Scientist: A tryptophan sits in a loop at the edge of this site, on the GH36 C-terminal domain-containing protein from Devosia sp.

The target sequence is DLAQWSEAECSAATQHIARYKSLRHVITRGDLYRLAPPTHGSISGFIYVAKDKSEAVLFIHRGFRERVTDNESLLIDGLDPTSVYIVEGHDTAMSGRAWARIGYQPALKNLEGAMLHVRRQ

Our starting design, a 66-residue minibinder, is MSSEEREELRKEIRDLVKDQAKALDSGNEKDIFDAISFLRILAYITKDPEVFEYLEKLKRYVRKNR

Here is the predicted structure of the unmutated complex.
């Protein structure tokens, strides 16, 4: 508990806190959707969608599993099906309907999580 | 990062953990999942046992009430 944090750990913690504070308004004001995990996967998530559906904050987490399926996708609920959204770090925008049917495939190791900003185009 | 800056960061984390842990008092599902989501990422980054302990309290509450 008093372990000395590396420079990288301090930087990552500072960044996570700053990003959370900048996105907190969406989390506080938005609607929560619990995202169903894939049947055989370890990925779970929550998304907070702004009331006007202009943006959202997606939280994803990979739980520990000895047998991990590499191609897990998390279906994203709550978005406007006819609007186009980009998820932070993903290079292709898709409609809300497509995000709900195709889903997001995270590159997370066991026990990793991510907080991703989702923006309507 | 100076030793003083590291201590300030540590204190800020403790304060945020205390604020997020208050979600149990509210019983509000949205606040609890907000706290779990934020703390889970923070726990992985910092490896801090105290952050993990609060996270486990929140998770136990969710299991007990589902």

How do they meet?

Colleague: The binder's first helix lies against that tryptophan, W5, and the target helix after it. Its second helix crosses target H16 and Y20 and the neighboring strands. All structures and outcomes here are computed predictions, untested by experiment. Each step is compared with the reference, the best design so far.

Scientist: What does R6N do in the binder's first helix?

Colleague: It ranks far worse. Arginine forms a salt bridge with target E7, hydrogen-bonds to the W5 backbone and rests against C10. With asparagine, no reliable binding arrangement emerges, probably because a short, neutral side chain cannot supply that reach and charge.

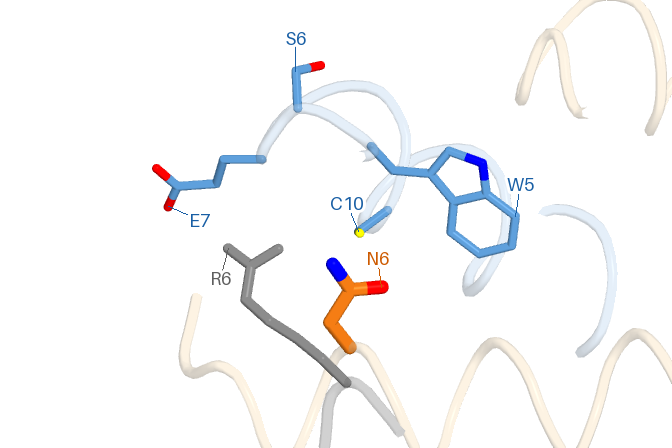
R6N near target W5, E7 and C10, with the old side chain gray, the new one orange and target residues blue. In every panel, a dashed line is a polar contact in that particular model; the text goes by what most predictions agree on, which may be fewer bonds.

Scientist: And I13L/I45M, one swap in each helix?

Colleague: Predicted binding is sharply reduced. Binder I13 touches target W5 and I17, while I45 sits against A12, A13 and H16. The variant's placement is uncertain. Both swaps stay hydrophobic, so shape may matter, but neither can be blamed individually.

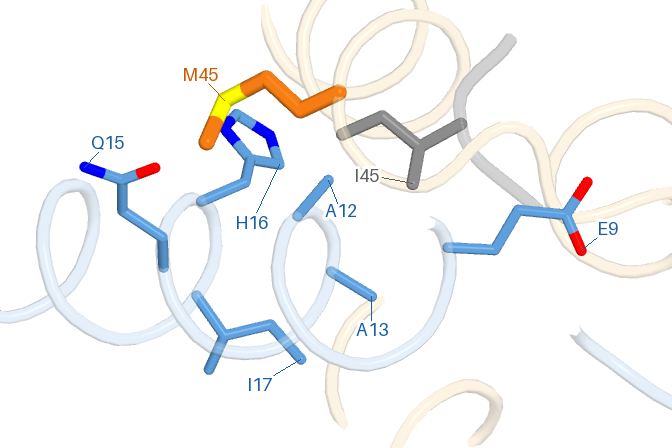
I45M, overlaid on the earlier pose, near target A12, A13 and H16.

Scientist: How about S37T in the second helix?

Colleague: That is expected to hurt badly. Serine lies against target F59, and with threonine the complex cannot be modelled confidently. The extra methyl may crowd the spot, and branching near the backbone suits a helix poorly.

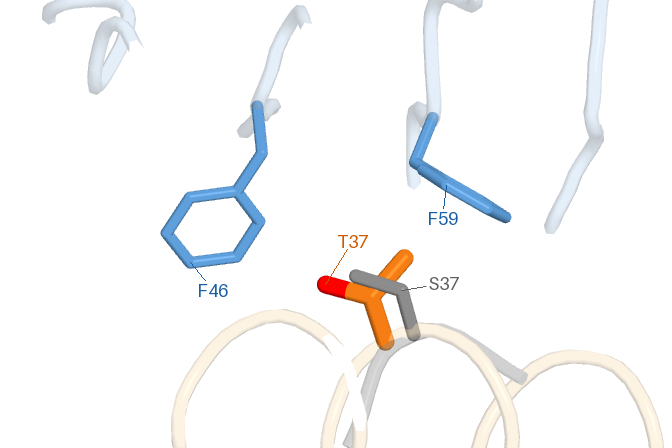
S37T, overlaid on the earlier pose, near target F46 and F59.

Scientist: What happens with F33Y?

Colleague: Predicted affinity is higher. The ring keeps its contacts with target L32, R34 and F46 and adds a hydrogen bond to R34, though binder I41 loses touch with target F59. A hydroxyl plausibly suits this partly polar patch. Y33 joins the reference.

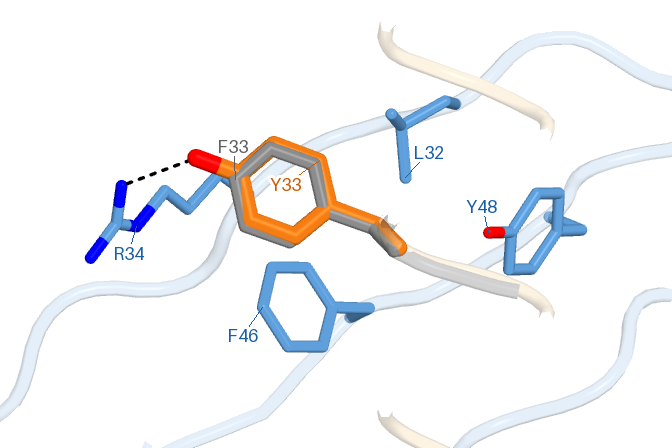
F33Y beside target L32, R34 and F46.

Scientist: And R40N, further along that helix?

Colleague: It ranks much worse. Asparagine still touches target H61, as arginine does. Binder S37 gains target F46, and binder L42 loses H16. Those shifts hardly explain so large a drop, though arginine's length or charge may matter.

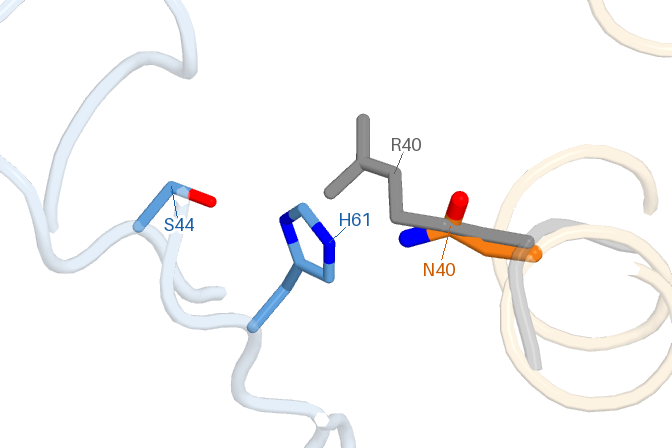
R40N near target S44 and H61.

Scientist: What about D34K/I41E?

Colleague: The pair is expected to reduce affinity greatly, and leaves no dependable pose. In the reference, binder D34 hydrogen-bonds to target Y20 and touches I27, while I41 nestles against H16, G113, A114 and M115. Burying glutamate there is probably costly, but the charge reversal at 34 could also contribute.

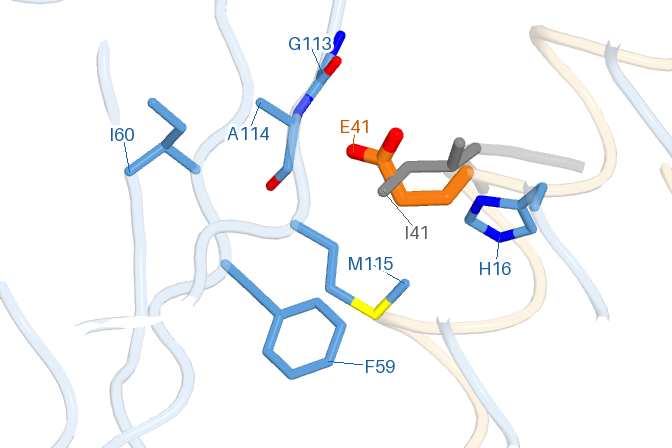
I41E among target H16, F59, G113, A114 and M115.

Scientist: How does I45V fare?

Colleague: Predicted affinity is far lower. Isoleucine spans target E9, A12, A13 and H16, whereas valine reaches only A12. Contacts gained elsewhere, including binder I13 with target I17 and binder I41 with F59, do not compensate. The missing carbon seems needed to fill this stretch of the target helix.

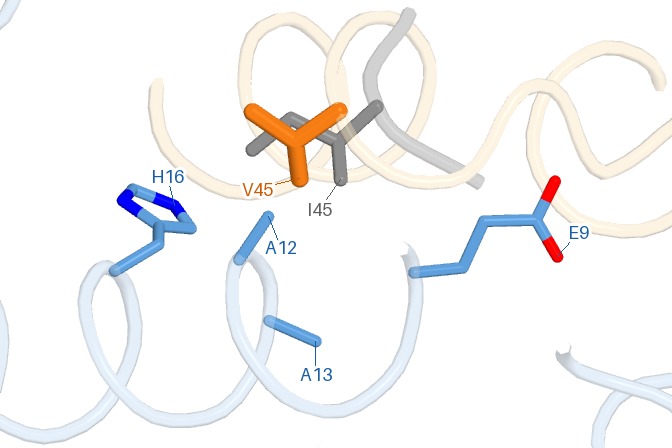
I45V facing target E9, A12, A13 and H16.

Scientist: And S37R?

Colleague: Predicted binding is heavily reduced. Serine's contact with target F59 gives way to a complex with no trustworthy arrangement. Threonine and arginine differ chemically but are both larger than serine, which suggests that room is limited.

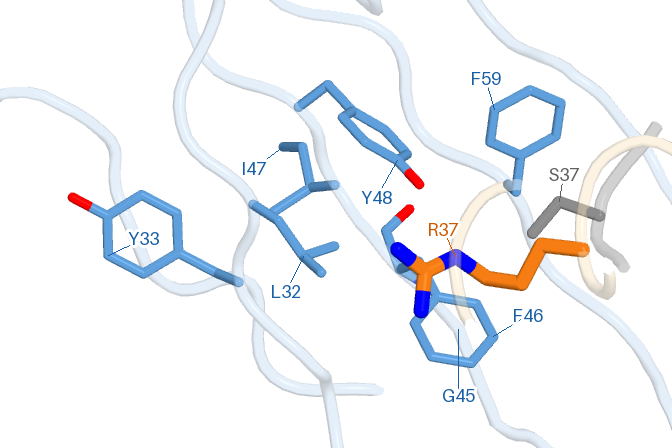
S37R, overlaid on the earlier pose, near target F46, Y48 and F59.

Scientist: What comes of M1F/I13V?

Colleague: Together they rank better. At the binder's tip, phenylalanine keeps methionine's backbone hydrogen bond to target E7 and its contact with C10, and also lies against E7 and S11. Valine still touches W5. The hydrogen bonds from binder Y33 to target R34 and from binder T46 to W5 disappear. Broader coverage by the ring may explain the gain, but neither swap is tested alone. Both carry forward.

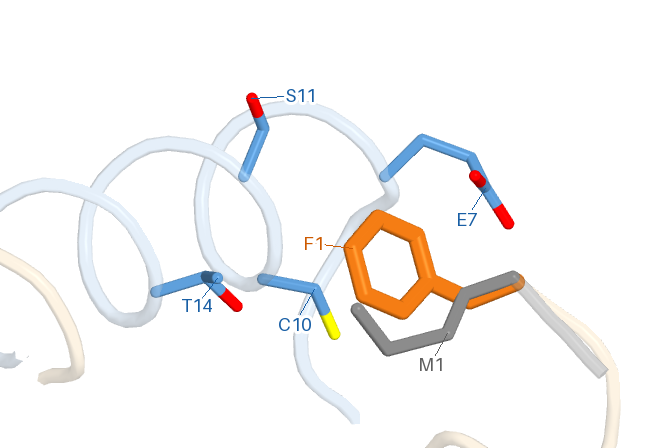
M1F beside target E7, C10 and S11.

Scientist: And D34A?

Colleague: It is expected to enhance affinity. Alanine gives up aspartate's hydrogen bond to target Y20 and its contacts with Y20 and I27, keeps the backbone hydrogen bond to Y48, and settles against that residue. Binder K30, F38 and L42 each shed some contact too. Perhaps stripping water from aspartate costs more than its bond repays, and alanine also favors a helix. A34 enters the reference.

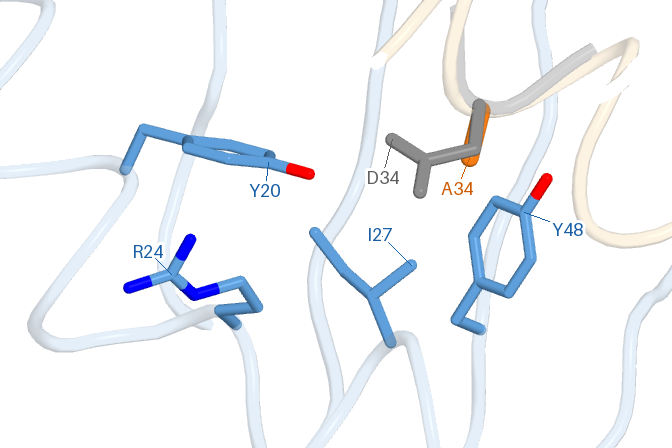
D34A near target Y20, I27 and Y48.

Scientist: What does R66Q do at the binder's C-terminus?

Colleague: Predicted binding is essentially unchanged. Neither side chain engages the target consistently, so the charge seems to matter little. The reference keeps arginine.

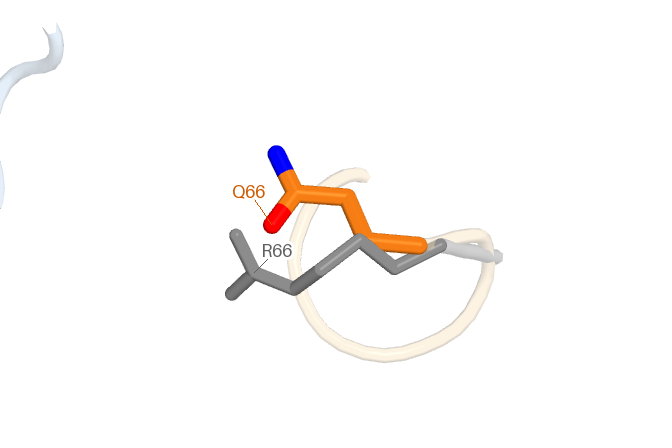
R66Q, with no target residue close enough to draw.

Scientist: How about D31Q in the second helix?

Colleague: That one ranks worse. Neither residue has a lasting target contact, although binder Y44 loses target L111. The contacts offer no clear cause. Aspartate near the start of a helix can stabilize it, so the effect may be indirect.

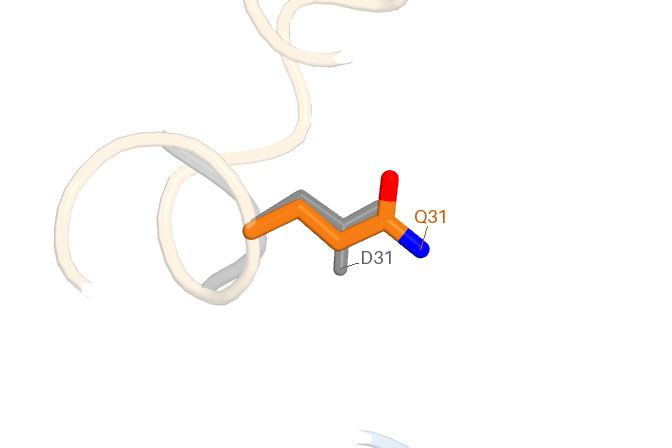
D31Q, with no target residue within drawing range.

Scientist: And R6Q/L42K?

Colleague: Predicted affinity falls steeply, with no convincing pose. Glutamine removes the charge that pairs with target E7, and lysine puts a charge where leucine meets target H16. The result echoes R6N, but either swap could be responsible.

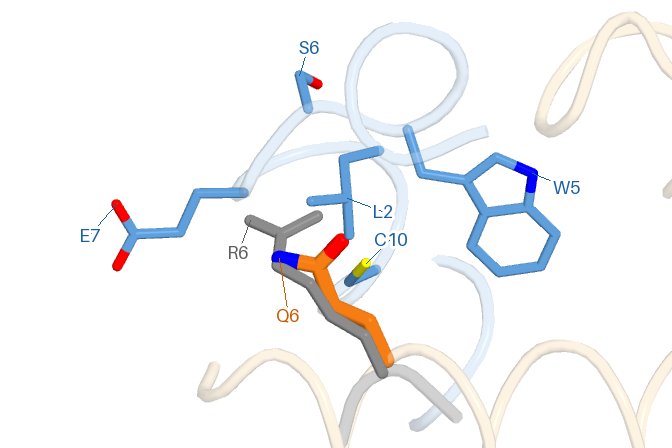
R6Q near target W5, E7 and C10.

Scientist: What about the charge reversal E29R?

Colleague: It ranks about level with the reference, which stays as it is. Glutamate's salt bridge to target R34 vanishes, and arginine finds no regular partner. Binder Y33 shifts from target R34 to L32, among other small changes. The bridge appears dispensable, perhaps because water competes for it.

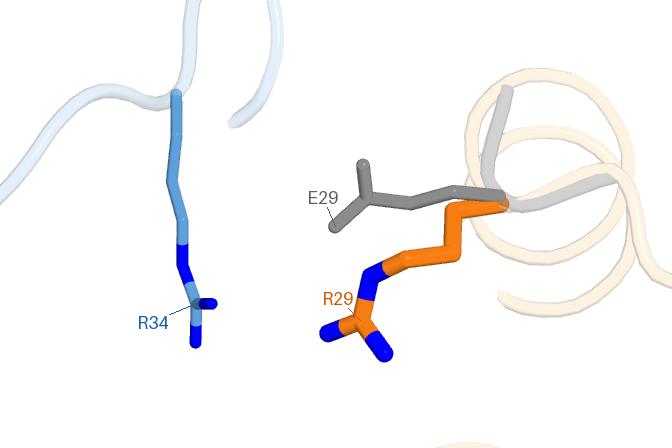
E29R near target R34.

Scientist: How does F1H do?

Colleague: It is expected to hurt. Histidine retains the backbone hydrogen bond and the contacts with target E7, C10 and S11, and even adds a hydrogen bond to E7. Binder L42 also gains target A13. Contacts alone do not account for the decline, but the patch may prefer a less polar ring.

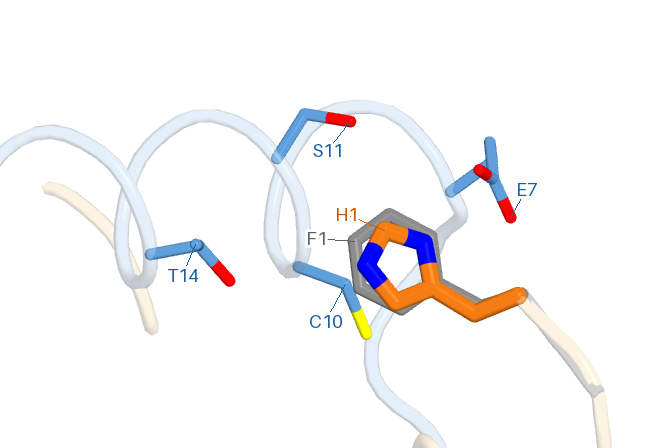
F1H beside target E7, C10 and S11.

Scientist: And L9V in the first helix?

Colleague: Predicted binding is much weaker. Leucine touches both target W5 and C10, while valine keeps only W5. Binder F38 and L42 pick up target I17 and A13 without making up the loss. Valine is probably too short, and it is also less comfortable in a helix.

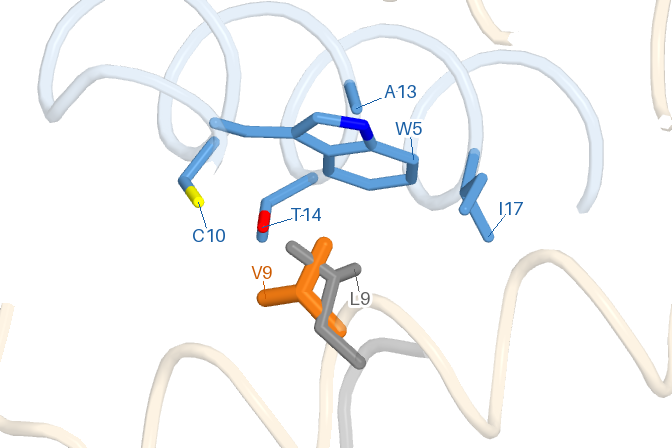
L9V near target W5 and C10.

Scientist: Which design comes out best overall?

Colleague: The one carrying M1F/I13V/F33Y/D34A. It ranks far better than the start, and its interface is predicted with confidence.

Its sequence is FSSEEREELRKEVRDLVKDQAKALDSGNEKDIYAAISFLRILAYITKDPEVFEYLEKLKRYVRKNR

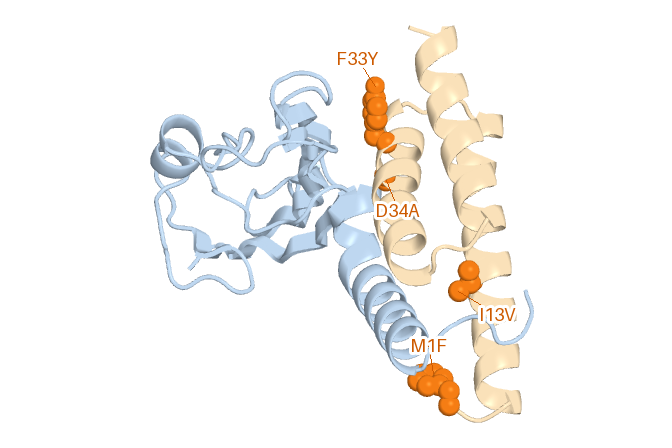
The final complex, with the target pale blue, the binder pale orange and the side chains that differ from the start as orange spheres.

Scientist: So what does this target want from a binder?

Colleague: Around target W5, E7 and C10, the predictions favor a long, positive arginine at binder position 6, leucine at 9, and phenylalanine over histidine at 1. Valine at 13 is supported only alongside that phenylalanine.

On the binder's second helix, they favor isoleucine at 45 against target A12, A13 and H16, tyrosine at 33 beside R34 and F46, and arginine at 40 by H61. Small residues suit 34 and 37: alanine against target Y48 and serine against F59. Binder I41 and L42 are best left hydrophobic, though that evidence comes from paired swaps. Aspartate is preferred at 31 despite making no lasting contact, while 29 and 66 tolerate the changes tried.

The predictions argue against shortening binder residues 6, 9, 40 or 45, enlarging 37, or assuming that an extra hydrogen bond means a better design.